User: A histidine on a loop of my target, a pyridine nucleotide-disulphide oxidoreductase from Paenibacillaceae, sits among several side chains of a nanobody binder.

Target sequence: MRFKDKTIIISGGGNSAVDWANELEPLAHQVYLTYRKDTLSGHEAQVKQLMNSSVKCFLDTSITRLIASADHEKIERVELTNHVTGEVQELYIDEVIINHGYERDRSLLENSKVKLELSEDRFIGSSH

Starting nanobody: EVQLVESGGGLVQAGGSLRLSCVASGIDISDDIMAWYRQPPGNERDWVATIRGSKTYYADSVKGRFTVSRDNAKNTLYLQMNSLEPEDTATYYCWDVDNYIWGQGTLVTVSS

In silico complex, binder last:
Amino acid sequence: MRFKDKTIIISGGGNSAVDWANELEPLAHQVYLTYRKDTLSGHEAQVKQLMNSSVKCFLDTSITRLIASADHEKIERVELTNHVTGEVQELYIDEVIINHGYERDRSLLENSKVKLELSEDRFIGSSH
Amino acid sequence: EVQLVESGGGLVQAGGSLRLSCVASGIDISDDIMAWYRQPPGNERDWVATIRGSKTYYADSVKGRFTVSRDNAKNTLYLQMNSLEPEDTATYYCWDVDNYIWGQGTLVTVSS
Repeated sequence: MRFKDKTIIISGGGNSAVDWANELEPLAHQVYLTYRKDTLSGHEAQVKQLMNSSVKCFLDTSITRLIASADHEKIERVELTNHVTGEVQELYIDEVIINHGYERDRSLLENSKVKLELSEDRFIGSSH
Repeated sequence: EVQLVESGGGLVQAGGSLRLSCVASGIDISDDIMAWYRQPPGNERDWVATIRGSKTYYADSVKGRFTVSRDNAKNTLYLQMNSLEPEDTATYYCWDVDNYIWGQGTLVTVSS
């Protein structure tokens, strides 16, 4: 399975992102969730499940750069920036799940100088 | 077409002041989380300030000297920079956090 034993980062805080995080948490090695706001906006029960799980949430935080592997075949790291504190960190990841909209996702790819196609399900760094 | 356009940069003496503007077109930024970043020559982009609703947040290096604000009627974000120092020399970018849109940048040069 694509996500089994993988490190995954999900960008978003609504129902879709929360459902992805909860669904992947028992399968993945590690699930990260990043959301630009300070409060997740998914359904209360699902958010409570997420907050009680091993998913690590980065609130007030956005992915500001995607960093390709040395051979340029995949995304191996992301840069996270907390836009309230200015804290910057990098995470090694296997899969990036975002769905911000075509223009938003395109801007992130351009600013990162990464030439990867968006999949129909909006997986970035999943080169196949 | 959606874009953010910064202006107001230039050459200024240390101790001086500048006011940067970021005019949005094609989107309404009134309810968005907006931020200013700067990229000193040869360095990475550094966070400067954020505005979210009525709340503002500042990097330690600019607290008390810089003020972020917005004018929703003009769809414009501002950065008032006072008591400028040579270390403030950078290209300043506005960023719409909600929409992942960066402006083109405006250069600020602070001479000693």

How should I read the site?

Model: That histidine is the target's H83. The site also takes in loop residues R36, D60 and H100, strand residues S62 to T64, and a helical stretch from R104 to N111. Numbering is sequential along each chain, with no antibody scheme. All structures and outcomes here are computed, not measured. Each step swaps binder residues and is compared with the incumbent, the best design so far.

User: The binder's R52, in CDR2, forms salt bridges with target D38 and D60. Is binding predicted to improve with R52->E?

Model: No, it stays about the same, so the starting design remains the incumbent. E52 puts a negative charge near D60, yet the lack of a penalty suggests those bridges contribute little.

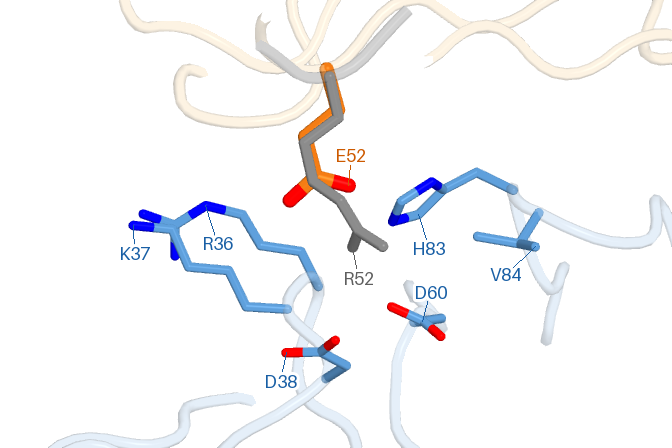
R52->E near target D38 and D60, with the old side chain gray, the new one orange and target residues blue. Here and below, any dashes link polar atoms that lie close in one sampled model; a bond that most other predictions lack is treated as absent in the text.

User: In CDR3, W95 rests against target S62 and T64, while I101 has no steady contact. Might W95->H + I101->Q be expected to bind more poorly?

Model: No, it should bind better, and it becomes the incumbent. H95 only grazes T64, Q101 hydrogen-bonds to target S107, and the binder's Y100 gains a hydrogen bond to target H100. An amide suits a serine neighbour, but neither swap can be credited alone.

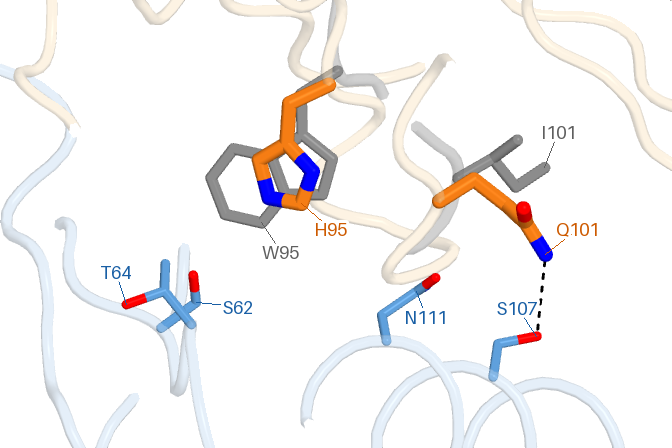
W95->H + I101->Q with target S62, T64, S107 and N111.

User: R52 still pairs with target D38 and D60. Is R52->L worth it?

Model: Not for binding; no real change is expected. Leucine gives up both bridges and just brushes target H83, again suggesting that the positive charge is dispensable.

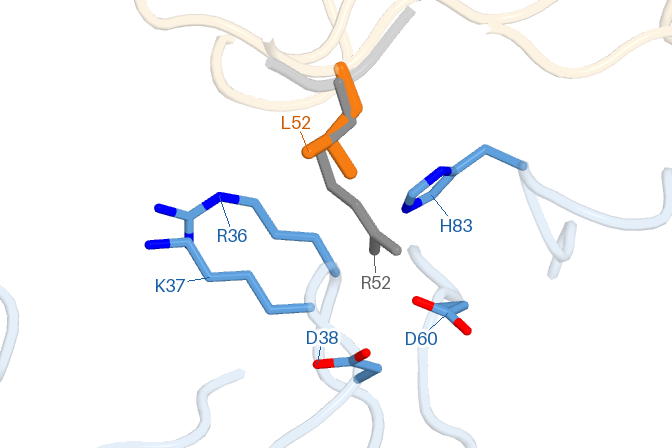
R52->L with target D38, D60 and H83.

User: Y57, in CDR2, lies against target V84. Characterise the predicted outcome of Y57->I.

Model: Greatly impaired binding. I57 still meets V84, so the contacts don't explain the loss. Perhaps a flat ring covers that valine better than a branched side chain.

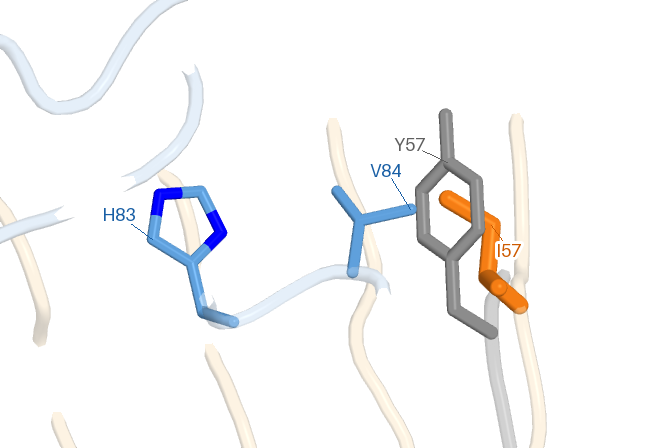
Y57->I beside target H83 and V84.

User: T50, in CDR2, hydrogen-bonds to the backbone of target H83, and Q101 to S107. Should I worry about T50->I + Q101->I?

Model: Yes, binding is predicted to worsen sharply, and no reliable pose emerges. Neither new side chain can hydrogen-bond. Since the starting design docks with I101, suspicion falls on T50->I, though it isn't isolated.

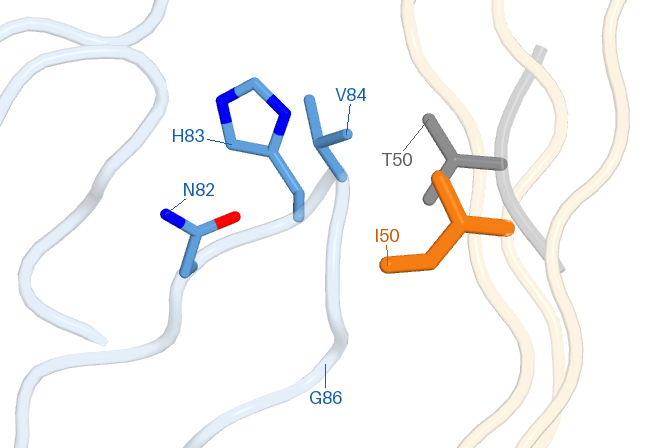
T50->I with target N82, H83, V84 and G86.

User: Y57 covers target V84, and V97 in CDR3 touches R36 and H83. Does Y57->R + V97->I bind better in the predictions?

Model: No, far worse, with no dependable placement. Arginine brings charge to a hydrophobic contact and isoleucine adds bulk, so either could be responsible.

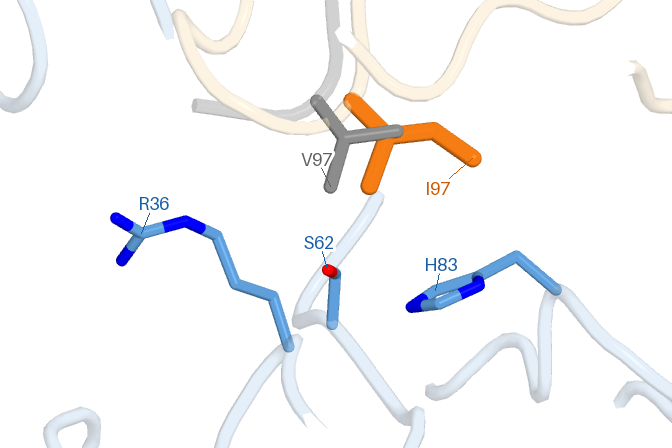
V97->I with target R36, S62 and H83.

User: The binder's Y100, in CDR3, hydrogen-bonds to target S11 and H100, nestles against I63, H100, R104 and L108, and bonds through its backbone to N111. Might Y100->F be expected to weaken binding?

Model: No, it should strengthen it, and this is the new incumbent. F100 loses the side-chain hydrogen bonds and the I63 contact but keeps the rest. The ring probably does the work, while the hydroxyl may not repay the cost of shedding water.

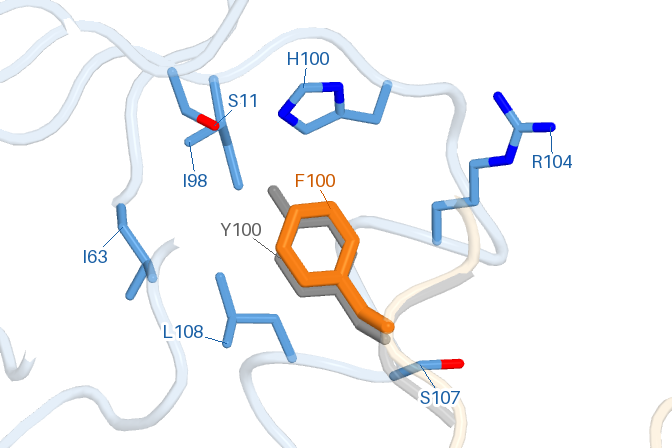
Y100->F among target S11, I63, H100, R104 and L108.

User: I'm thinking about T50->E, where threonine bonds to the target's H83 backbone. Is it worth it?

Model: Probably not; predicted binding falls steeply and the pose becomes uncertain. Like isoleucine, glutamate is larger and lacks the hydroxyl, so this spot seems to need a small hydrogen-bonding side chain.

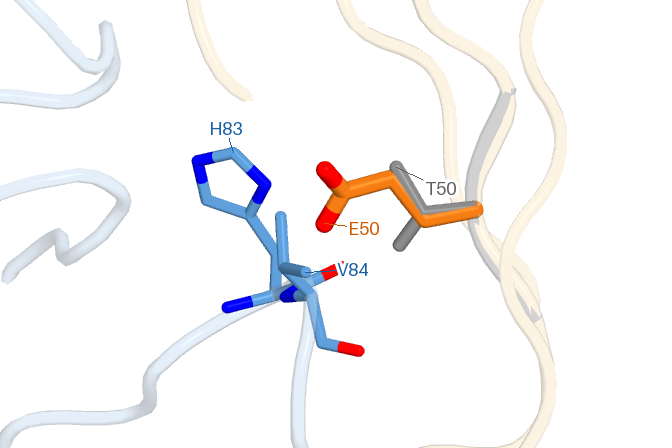
T50->E, laid onto the earlier design's pose, with target H83 and V84.

User: I33, in CDR1, touches target R36 and H83, and F100 sits against target H100, R104 and L108. What is the computed outcome of I33->L + F100->R?

Model: Severely impaired binding, with no trustworthy pose. Arginine would put a positive charge by R104, and leucine changes the shape facing R36. Their effects can't be separated.

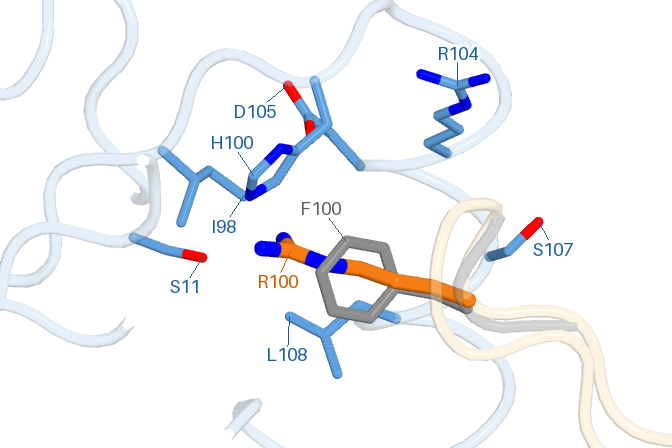
F100->R, laid onto the earlier design's pose, with target H100, R104 and L108.

User: R52 bridges to target D38 and D60, and F100 lies against H100, R104 and L108. Could R52->Y + F100->Y wreck binding?

Model: No, predicted binding is about level, so the incumbent stays. Y52 skims target K37, and Y100 regains its bonds to S11 and H100. Y52 may offset the return to the less favored Y100, but it isn't tried alone.

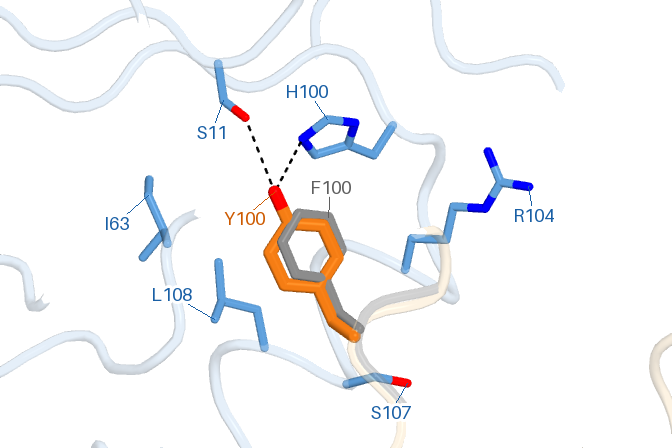
F100->Y with target S11, I63, H100, R104 and L108.

User: R52 keeps its bridges to target D38 and D60. Is R52->E predicted to bind better on this incumbent?

Model: Yes, better, and the swap is carried forward. E52 again sits near the like-charged D60, and the binder's V97 loses touch with H83, so the contacts don't explain the gain. The same swap is neutral on the starting design, which suggests that its value depends on the other swaps.

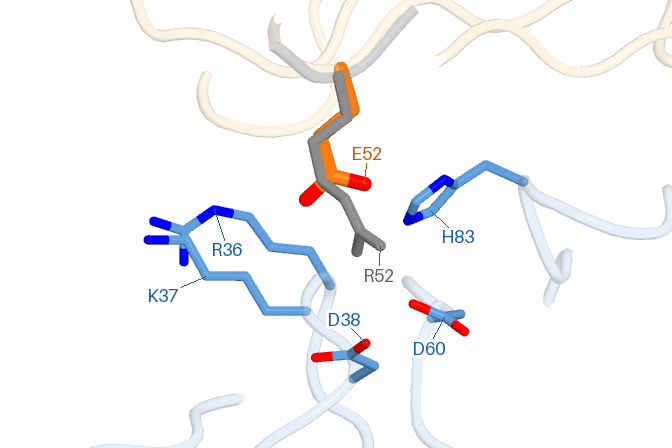
R52->E with target R36, K37, D38 and D60.

User: I33 meets target R36 and H83, and F100 meets H100, R104 and L108. Might I33->W + F100->L be expected to bind more poorly?

Model: Yes, much poorer binding is expected, and no pose is convincing. Tryptophan may crowd its neighbours, or leucine may fill the ring's space badly.

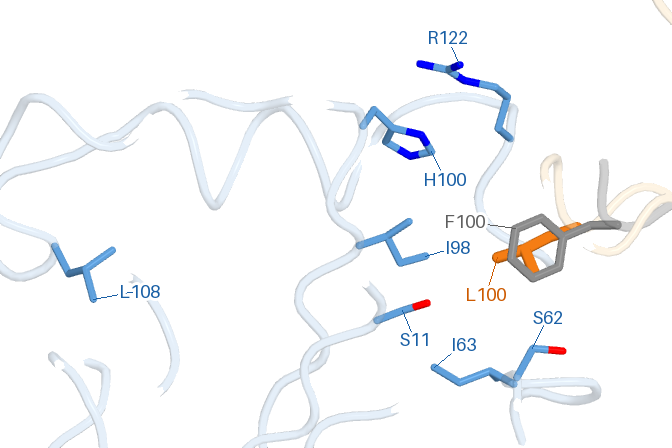
F100->L with target I63, H100 and L108.

User: Y57 leans on target V84, and Q101 bonds to S107. Is Y57->R + Q101->Y worthwhile?

Model: Probably not; a large drop is predicted, without a settled pose. Both variants carrying R57 fare this way, which casts doubt on it, but losing the amide beside S107 could also matter.

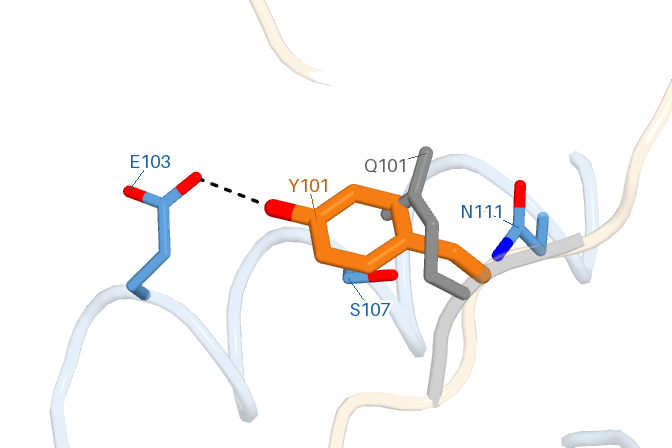
Q101->Y with target E103, S107 and N111.

User: Characterise the predicted effect of Y57->V, at that same contact with target V84.

Model: Impaired binding. V57 still touches V84, and E52 is no longer close to target D60. Valine and isoleucine both fall short, consistent with a preference for the ring, though the contacts don't show why isoleucine costs more.

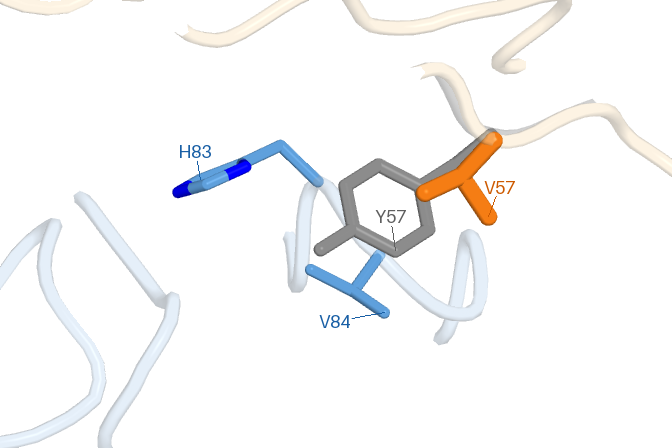
Y57->V beside target H83 and V84.

User: In CDR3, D98 forms a salt bridge with target R36, and N99 hydrogen-bonds to R104. Should D98->Q + N99->D worry me?

Model: Yes, binding is predicted to worsen. Q98 touches R36 without a bridge, while D99 gains one with R104. The binder's V97 shifts from R36 to H83, and F100 loses R104. Moving the negative charge along the loop seems to disturb the surrounding fit, though neither swap is isolated.

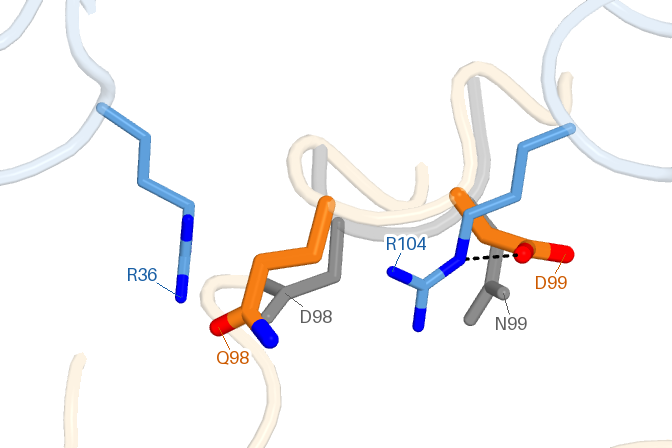
D98->Q + N99->D with target R36 and R104.

User: I33 reaches both target R36 and H83. Does I33->M improve predicted binding?

Model: No, it is far worse. M33 keeps H83 but loses R36. The binder's Y37 and V97 pick up contacts with H83, and E52 leaves D60. Flexible methionine probably can't brace both target residues as isoleucine does.

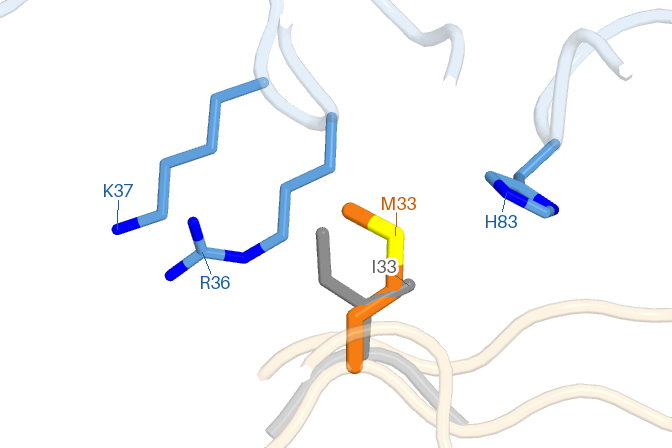
I33->M with target R36, K37 and H83.

User: Might I33->V, trimming that same contact with target R36 and H83, be expected to bind more poorly?

Model: Yes, a heavy loss is expected. Valine is only one carbon smaller, yet it too keeps just H83. Both single swaps point to the R36 contact as important.

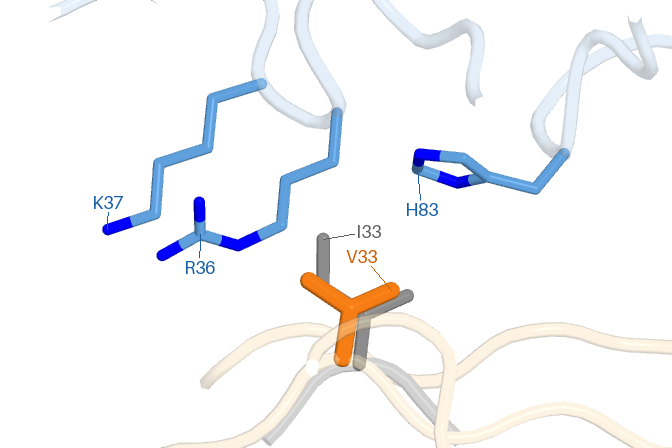
I33->V with target R36, K37 and H83.

User: E52 sits near target D60, and V97 touches R36. Is E52->S + V97->I worth having?

Model: Probably not; binding is predicted to fall. S52 finds no lasting partner, I97 touches both R36 and H83, and the binder's W47 loses its hydrogen bond to the H83 backbone. Extra bulk may nudge that loop, or glutamate may be missed.

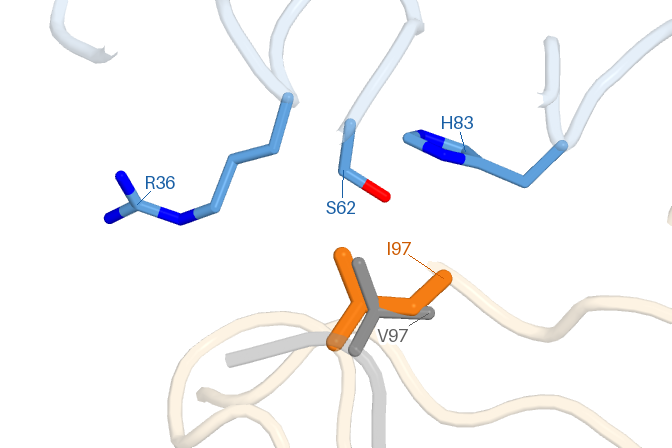
V97->I with target R36, S62 and H83.

User: F100 presses against target H100, R104 and L108. What outcome is predicted for F100->Q?

Model: Impaired binding. Q100 keeps the backbone bond to target N111 and adds a hydrogen bond to the I63 backbone, but the ring's packing is gone. As with tyrosine, polar bonding here seems worth less than a plain hydrophobic ring.

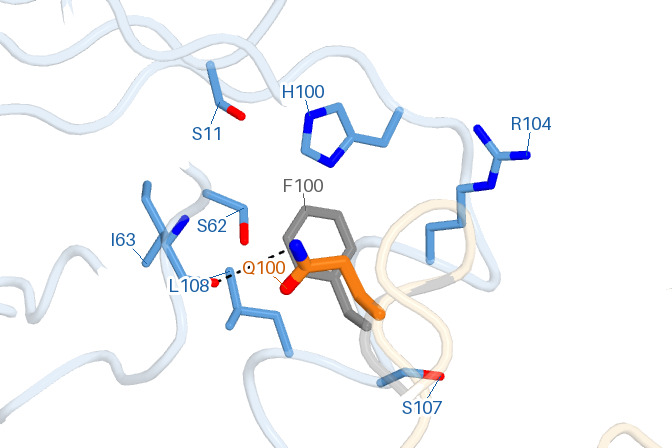
F100->Q with target I63, H100, R104 and L108.

User: Which design comes out best overall?

Model: The one carrying R52->E + W95->H + Y100->F + I101->Q. It is predicted to bind far better than the start, with a confidently modelled interface.

Final nanobody: EVQLVESGGGLVQAGGSLRLSCVASGIDISDDIMAWYRQPPGNERDWVATIEGSKTYYADSVKGRFTVSRDNAKNTLYLQMNSLEPEDTATYYCHDVDNFQWGQGTLVTVSS

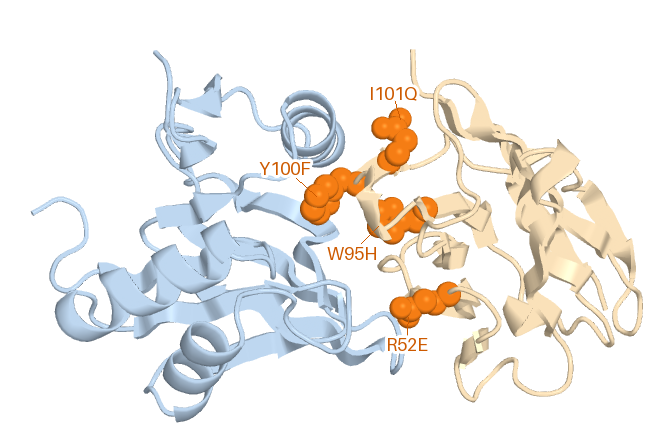
The final complex, with the target pale blue, the binder pale orange and side chains that differ from the start as orange spheres.

User: What does this target want from a binder?

Model: Around the target's H83 loop, the predictions favor isoleucine at binder position 33, spanning R36 and H83, a small hydroxyl at 50 for the H83 backbone, and tyrosine at 57 over V84. Framework residues W47 and Y37 also touch this region but are never swapped.

In CDR3, they favor keeping V97 and the acidic D98 against target R36, and N99 against R104. Position 100 does best with phenylalanine against target H100, R104 and L108. H95 and Q101, which bonds to S107, help as a pair. Position 52 is tolerant and needs no salt bridge, with glutamate ahead only after the CDR3 swaps.

The predictions argue against reshaping 33, enlarging 50, removing the ring at 57 or 100, or moving the charge from 98 to 99. Close fit appears to count for more here than added hydrogen bonds or salt bridges.